# Side-chain swaps in a minibinder against a Geobacteraceae response regulator receiver protein

The target was a response regulator receiver protein from Geobacteraceae.

Target sequence: MPDTLRLLCVDDEEHILKTLARFCHNEGITLLTAGSAAEALSILEREPVMIVISDYQMPEKNGLDFLSEVRSKWPQIVRIMLSGFIEPSAVSQALQQGEIFGFLPKPWQRNDLKNLIQTAAAQYRAGTTTERTAR

Starting binder sequence: PSRKEEIEAEMMEVKEEIKSKFPELMKKVEAGGPKDASDFLMELLKVFVEYMKGFYIREFAYLLARFNILLNQLKLEN

This is the structural model for those sequences.
């Protein structure tokens, strides 16, 4: 059987982290949470993570800068952006250049988030398979 | 239907919703002549950047996000 999914959610809004914690609990997903990019990077140094979900607007280091650093240090981690306000040029560039795998606006529908996470998990597993070089 | 055919059907549903909610923007997407699902996403991104500033941006973004999820699922099937 596949191992339990391990997600890291980075958002400075505590109610978002609590909402995701309830979702992950109901889905049997292990959720790690961080209120800042710095806290998230510390967790990534010490814990296995398959998927990172980051807010776009965070104090001190925005979500795209954070996800770029995640890509540099842990390229196998699938990166998702979850944002209450979408800047079209930033989202478009991030998708086209591979900085993010996908995104969802806030508020999100449960099924949209579930589908995104399931697809991200499949991507992670395909990317870590040494037998496959294409999709 | 196969898994691939199911994903393609869901992609069509997203396209129909875009056409219903944003008919003039869908005309611009189609005028770009997209040849496959990846081309279609690229045209959606162009329209998103060019036309969605400060206007119904959230509704268009949900549809774009759903299409991106489906495109990733389709790539995983190939």
């Amino acid at each position: 059987m596949p191992d339990t999914l391990r997600l890291l959610c980075v958002d400075d809004e505590e109610h978002i982290l609590k909402t995701l914690a309830r979702f992950c609990h109901n889905e049997g997903i292990t959720l790690l949470t961080a209120g800042s990019a710095a806290e998230a990077l510390s967790i990534l140094e010490r814990e296995p993570v398959m998927i990172v979900i980051s807010d776009y607007q965070m104090p001190e280091k925005n979500g795209l800068d954070f996800l770029s650093e995640v890509r540099s240090k842990w390229p196998q981690i699938v990166r998702i952006m979850l944002s209450g306000f979408i800047e079209p040029s930033a989202v478009s560039q991030a998708l086209q250049q591979g900085e993010i795998f996908g995104f969802l606006p806030k508020p999100w529908q449960r099924n949209d988030l579930k589908n995104l996470i399931q697809t991200a998990a499949a991507q992670y597993r395909a990317g870590t398979t040494t037998e496959r070089t294409a999709r | 239907p196969s898994r691939k055919e199911e994903i393609e059907a869901e992609m069509m549903e997203v396209k129909e919703e875009i056409k219903s909610k944003f008919p003039e923007l869908m005309k611009k997407v189609e005028a770009g002549g997209p040849k496959d699902a990846s081309d279609f996403l690229m045209e959606l991104l162009k329209v998103f950047v060019e036309y969605m500033k400060g206007f119904y941006i959230r509704e268009f973004a949900y549809l774009l996000a759903r299409f991106n999820i489906l495109l990733n699922q389709l790539k995983l099937e190939n």

All structures and binding outcomes here were predicted from modeled complexes, not measured.

## Leu64Phe + Ile69Met

Leu64Phe + Ile69Met was likely a setback relative to the starting binder, the first reference. Both new side chains reached further: Phe64 added target Leu95 to its contact with Phe103, and Met69 added target Thr119 to Asn115 and Leu116. However, binder Ile57 left target Pro88, and binder Arg58 lost its hydrogen bond to the target's Gly84 backbone. Extra bulk may have shifted their shared helix.

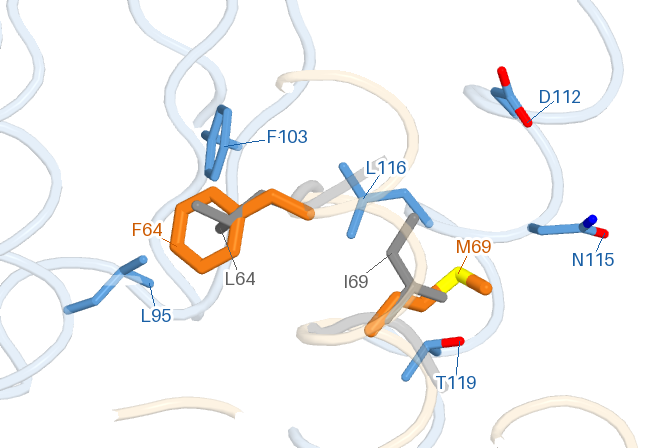
Leu64Phe + Ile69Met near target Leu95, Phe103, Asn115, Leu116 and Thr119, with old side chains gray, new ones orange and target residues blue. Dashes in these pictures mark polar contacts in a single prediction; a bond that most other predictions lack is treated as absent in the text.

## Leu45His + Ile69Thr

Leu45His + Ile69Thr was predicted to stabilize the complex, and this variant became the reference. Leu45 had packed against target Ser92 and Gln96. His45 kept both contacts, added Leu95 and hydrogen-bonded to Ser92, as a polar ring can on a partly polar helix face. The smaller Thr69 only grazed target Asn115, Leu116 and Thr119. The histidine offered the more obvious explanation, but neither swap was tested alone.

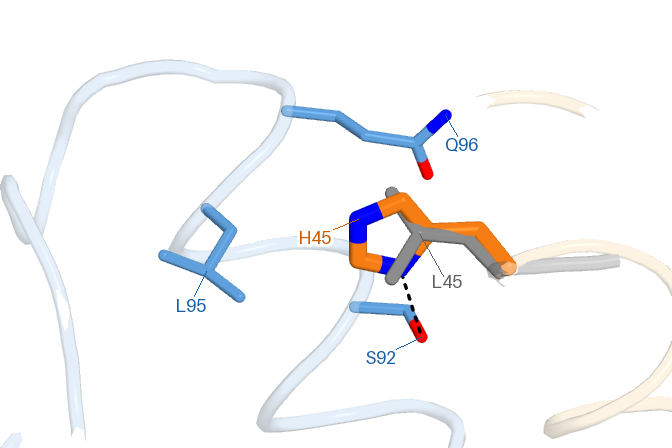
Leu45His beside target Ser92, Leu95 and Gln96.

## Arg58Tyr + Asn72Asp

Arg58Tyr + Asn72Asp gave a severely compromised predicted affinity, with no reliable bound structure. In the reference, Arg58 hydrogen-bonded to the backbone of target Lys106 and Pro107, and Asn72 to that of target Phe101. Tyrosine cannot reproduce arginine's several donor groups, and aspartate lacks asparagine's donor, so either swap could have removed an anchor.

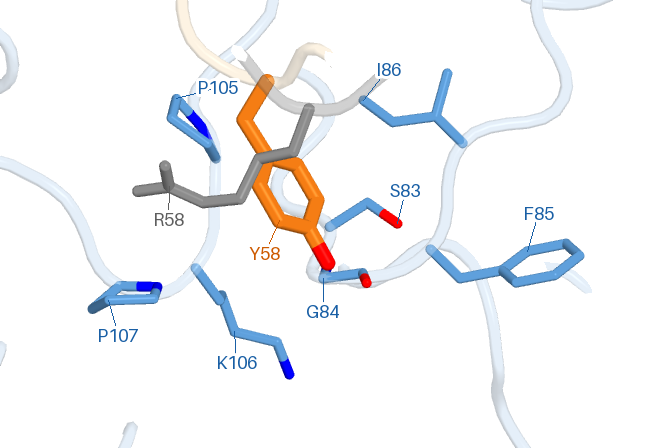
Arg58Tyr near target Gly84, Ile86, Lys106 and Pro107.

## Ala61Asn + Tyr62Phe

The Ala61Asn + Tyr62Phe variant was predicted to bind far less avidly than the reference. No dependable pose emerged. Ala61 had rested on target Ile86 and Phe103, a nonpolar spot that may not accommodate a larger, polar amide. Phe62 lacked the hydroxyl of Tyr62, a residue that had hydrogen-bonded to target Asp112 and the Gln109 backbone, but this pairing could not show whether that mattered.

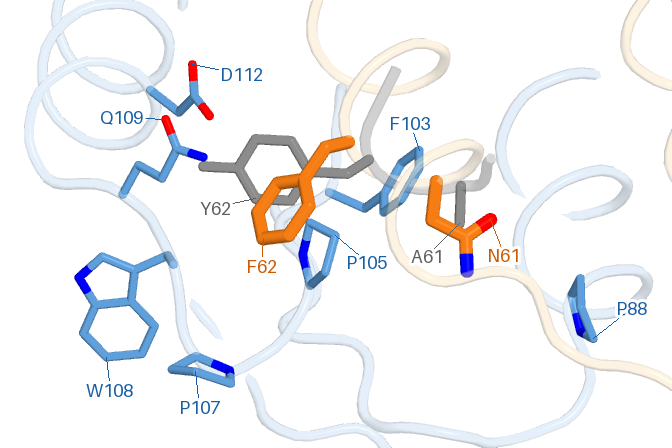
Ala61Asn + Tyr62Phe among target Phe103, Pro105, Gln109 and Asp112.

## Val49Ile + Ala61Tyr

Val49Ile + Ala61Tyr was likely a major setback. Ile49 packed on target Pro88 and Ser89, which valine had only brushed, and Tyr61 added target Pro105 to Ile86 and Phe103. Meanwhile, binder His45 lost its hydrogen bond to target Ser92 and its contacts with Leu95 and Gln96. The larger side chains may have pried that part of the interface apart.

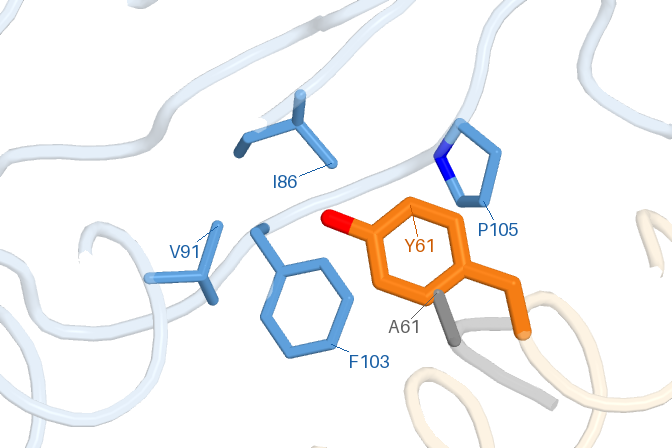
Ala61Tyr against target Ile86, Val91, Phe103 and Pro105.

## Tyr51Asp + Lys53Gly + Ala65Ser

Tyr51Asp + Lys53Gly + Ala65Ser stabilized the modeled complex, and all three swaps entered the reference. Binder positions 51 and 53 had no persistent target contact before or after. Ala65 had packed on target Phe103 and Leu104, whereas Ser65 stayed on Phe103 and hydrogen-bonded to its backbone. A small hydroxyl plausibly suited this target strand, although indirect effects of the other swaps remained possible.

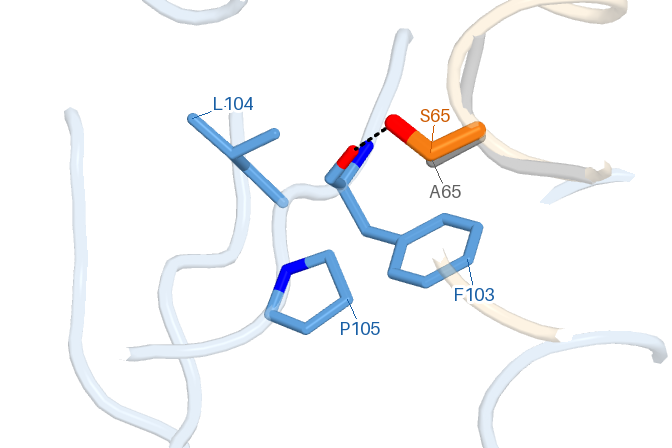
Ala65Ser beside target Phe103, Leu104 and Pro105.

## Ala61Arg + Leu76Asn

With Ala61Arg + Leu76Asn, predicted affinity fell sharply, and the binder could not be placed with confidence. Arginine brought length and charge to the spot where alanine had met target Ile86 and Phe103. Asparagine replaced a leucine that had packed on target Ala122 and Gln123. Both swaps probably disturbed nonpolar packing.

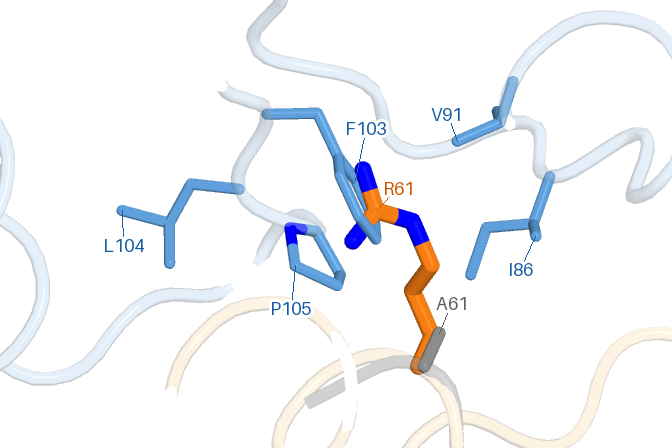
Ala61Arg laid onto the reference pose, near target Ile86, Val91, Phe103 and Pro105.

## Asn68Tyr + Asn72Asp

The Asn68Tyr + Asn72Asp variant was expected to bind much more weakly than the reference. Its binding mode was unresolved. Both asparagines had hydrogen-bonded to the backbone of target Phe101. A bulky ring and a carboxylate were probably poor substitutes for two compact amides, each able to donate and accept hydrogen bonds.

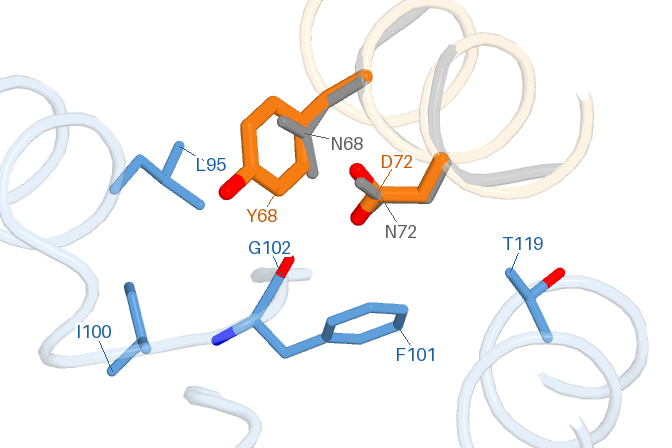
Asn68Tyr + Asn72Asp overlaid on the reference pose, near target Leu95, Phe101 and Gly102.

## Phe55Glu + Tyr62Val

Phe55Glu + Tyr62Val was likely an improvement and was carried forward as the reference. Binder loop position 55 made no lasting target contact in either form. Val62 kept tyrosine's packing on target Pro105 but gave up Pro107, including a backbone hydrogen bond, while binder Arg66 gained a hydrogen bond to target Gln109. Removing the ring may have made room for that bond. Tyrosine was evidently dispensable here, which cast suspicion on Ala61Asn in the earlier pairing with Tyr62Phe.

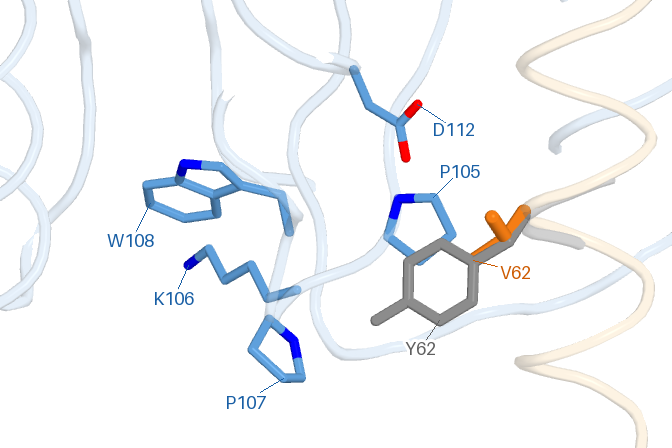
Tyr62Val near target Pro105, Pro107, Trp108 and Asp112.

## Arg66Lys + Leu76Arg

Arg66Lys + Leu76Arg was computed to destabilize the complex greatly. Arg66 had formed a salt bridge with target Asp112 and a hydrogen bond to Gln109. Lys66 held no stable contact, suggesting that positive charge alone could not replace arginine's reach and geometry. Arg76 traded packing on target Ala122 and Gln123 for a hydrogen bond to Gln123. Binder Asn68 and Asn72 also lost their bonds to target Phe101, though binder Thr69 gained one.

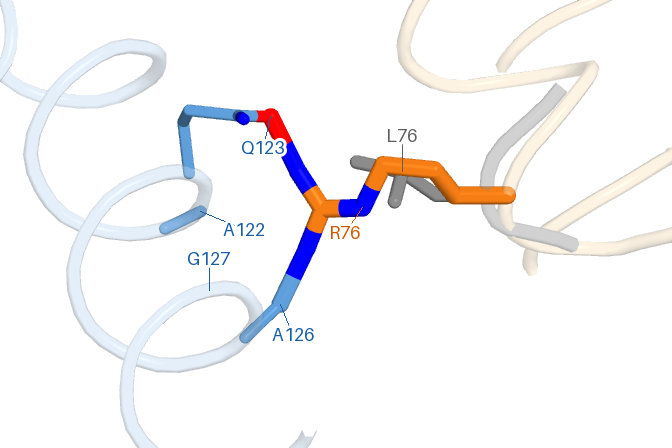
Leu76Arg near target Ala122, Gln123 and Ala126, with the old binder laid onto the new pose.

## Ile57Phe + Leu64Phe + Thr69Ser

Ile57Phe + Leu64Phe + Thr69Ser left predicted affinity badly compromised. Phe57 kept target Pro88 but lost Ile86, Phe64 again added target Leu95, and Ser69 exchanged packing on target Thr119 for a hydrogen bond to it. These modest changes did not explain so large a drop. Leu64Phe had now appeared in two unfavorable variants, though never alone.

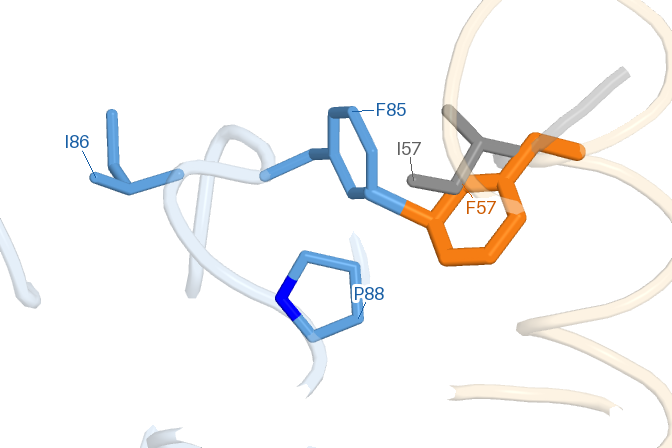
Ile57Phe beside target Phe85, Ile86 and Pro88.

## His45Tyr + Val62Leu

The His45Tyr + Val62Leu variant was predicted to bind less tightly than the reference. Tyr45 still covered target Ser92, Leu95 and Gln96 but lacked the hydrogen bond to Ser92, perhaps because its hydroxyl lay too far out. Leu62, like valine, packed only on target Pro105. Binder Phe48 also lost contact with target Val91.

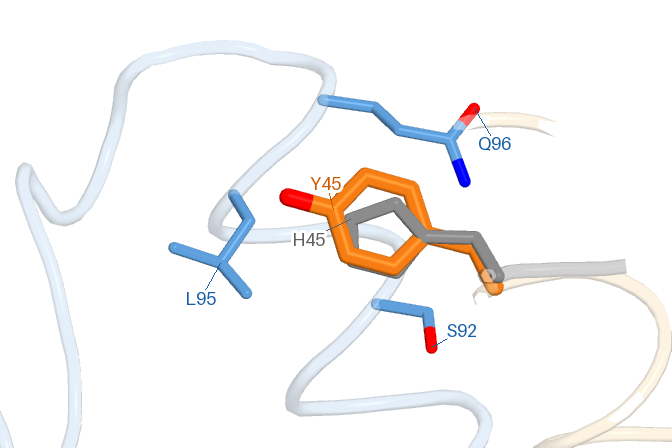
His45Tyr against target Ser92, Leu95 and Gln96.

## Phe48Ile + Val49Leu + Ala61Glu

Phe48Ile + Val49Leu + Ala61Glu was likely a severe setback. Phe48 had spanned target Ile86, Pro88 and Val91, whereas Ile48 had no consistent contact. Glu61 met target Pro105 instead of Ile86 and Phe103, and binder Ile57 also left Ile86. Leu49 packed on target Pro88 and Ser89, apparently too little to offset the uncovering of this hydrophobic patch.

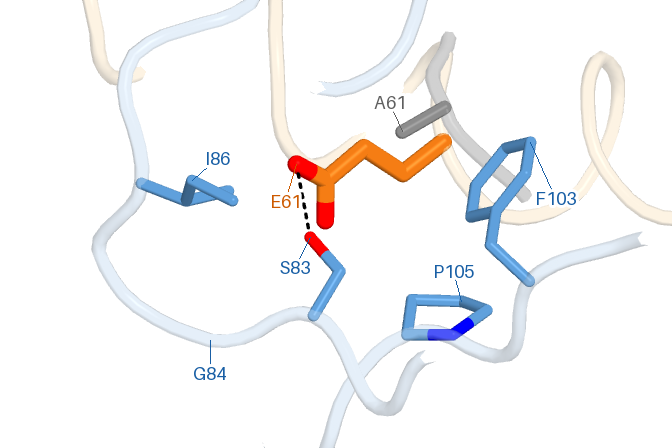
Ala61Glu near target Gly84, Ile86, Phe103 and Pro105.

## Phe48Met + Ser65Met

Phe48Met + Ser65Met was predicted to make the complex less stable. Met48 only skimmed target Pro88 and Ser92, suggesting that a flexible chain could not substitute for the broad ring. Met65 packed on target Gly102 and Phe103 but lacked serine's backbone hydrogen bond, and binder Asn72 lost its bond to target Phe101.

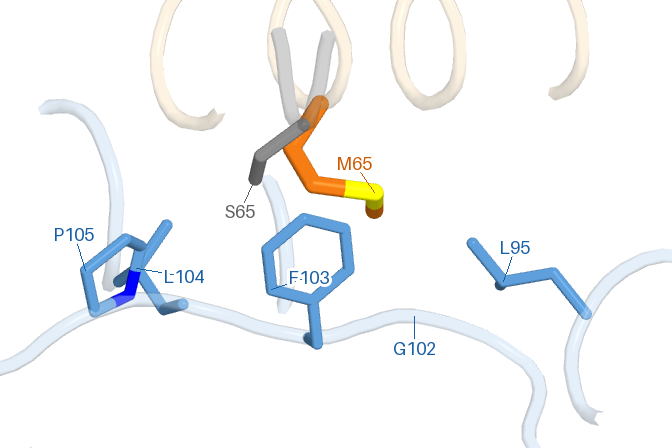
Ser65Met beside target Gly102, Phe103 and Leu104.

## Val49Asn + Thr69Asn

With Val49Asn + Thr69Asn, predicted affinity was roughly conserved, and the reference was retained. Where valine had made only glancing contact, Asn49 hydrogen-bonded to target Ser92 and the Ser89 backbone. Asn69 added hydrogen bonds to target Thr119 and the Asn115 backbone. Polar groups must shed water to pair up, and that cost may have canceled the benefit.

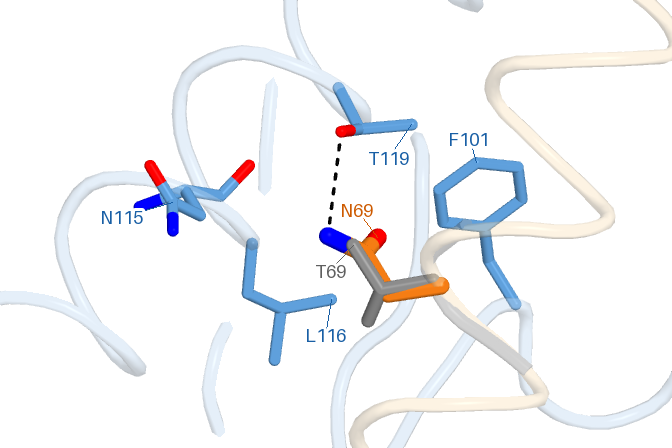
Thr69Asn near target Asn115, Leu116 and Thr119.

## His45Ser + Ala61Pro

The His45Ser + Ala61Pro variant was expected to bind less avidly than the reference. Ser45 touched target Ser92 without hydrogen-bonding and reached neither Leu95 nor Gln96. Pro61 lost target Ile86 and only grazed Phe103 and Pro105, while binder Phe48 and Ile57 also left Ile86. Proline lacks a backbone NH and may have distorted the helix.

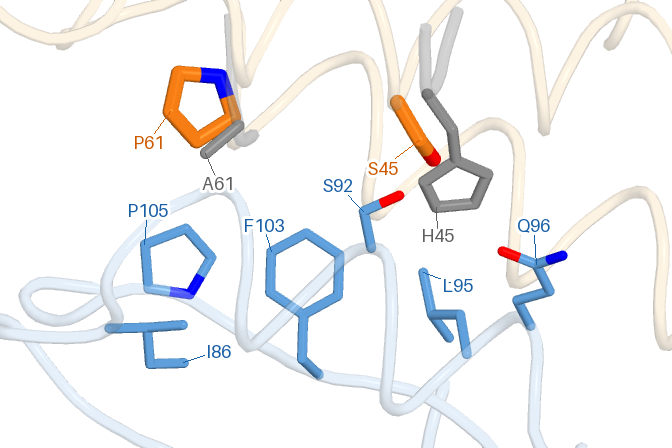
His45Ser + Ala61Pro among target Ile86, Ser92, Leu95, Gln96 and Phe103.

## Ala61Gly + Leu76Val

Ala61Gly + Leu76Val was likely a step backward. Without alanine's methyl group, Gly61 lost target Ile86 and scarcely met Phe103. Val76 made no sustained contact, apparently being too short to reach target Ala122 and Gln123. Both residues also favor helices less than those they replaced.

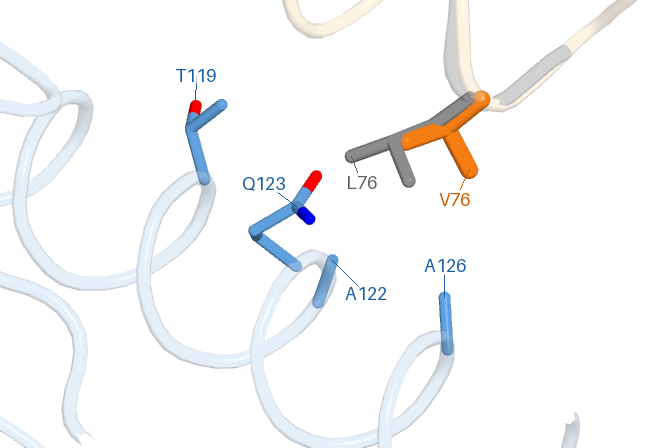
Leu76Val near target Thr119, Ala122, Gln123 and Ala126.

## Phe48Ile + Arg66Val

Phe48Ile + Arg66Val was predicted to destabilize the complex severely, and no trustworthy pose was found. The swaps removed the ring that had covered target Ile86, Pro88 and Val91 and the arginine that had engaged target Gln109 and Asp112. Short, branched side chains probably could do neither job.

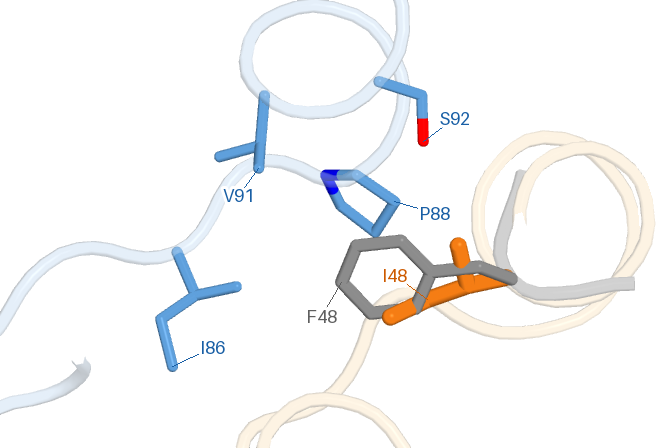
Phe48Ile superimposed on the reference pose, near target Ile86, Pro88, Val91 and Ser92.

## The final design and what the target wanted

The best design was the reference established by Phe55Glu + Tyr62Val, which also carried Leu45His, Tyr51Asp, Lys53Gly, Ala65Ser and Ile69Thr. It was predicted to bind far better than the starting binder, with a confidently modeled interface.

Final binder sequence: PSRKEEIEAEMMEVKEEIKSKFPELMKKVEAGGPKDASDFLMELHKVFVEDMGGEYIREFAVLLSRFNTLLNQLKLEN

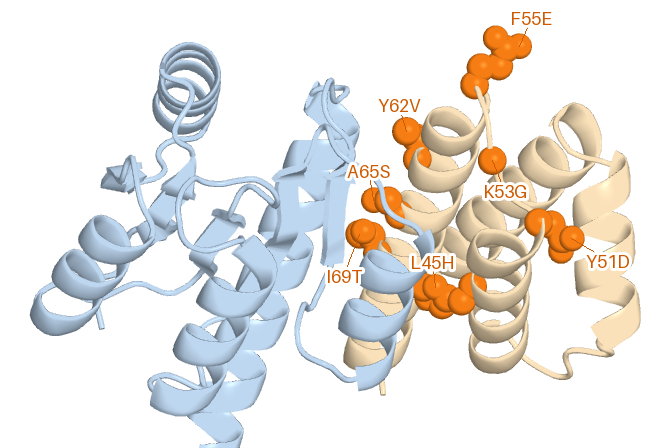
The final complex, with the target pale blue, the binder pale orange and side chains that differ from the start as orange spheres.

Because swaps always came in groups, each positional preference was an inference. The predictions favored close nonpolar packing over target Ile86, Pro88, Val91 and Phe103, supplied by the binder's aromatic Phe48, aliphatic Ile57 and Leu64, and small Ala61. Every variant that replaced one of these fared worse, whether position 61 grew or shrank. Binder Val62 sufficed against target Pro105, while Leu76 provided the reach for target Ala122 and Gln123.

The predictions also favored well-placed polar side chains on the binder: His45 at target Ser92, Arg58 at the Gly84 and Lys106 backbone, Ser65 at the Phe103 backbone, Arg66 at Gln109 and Asp112, and Asn68 and Asn72 at the Phe101 backbone. Binder Gln73, never varied, hydrogen-bonded to target Thr119, where Thr69 also packed. Positions 49 and 69 together tolerated asparagine without gain.

The changes to avoid, by these predictions, were any replacement of binder Ala61, loss of the ring at 48, phenylalanine at 64, aspartate at 72, and removal of either interface arginine or Leu76. Added contacts were not favored when they came at the expense of these anchors.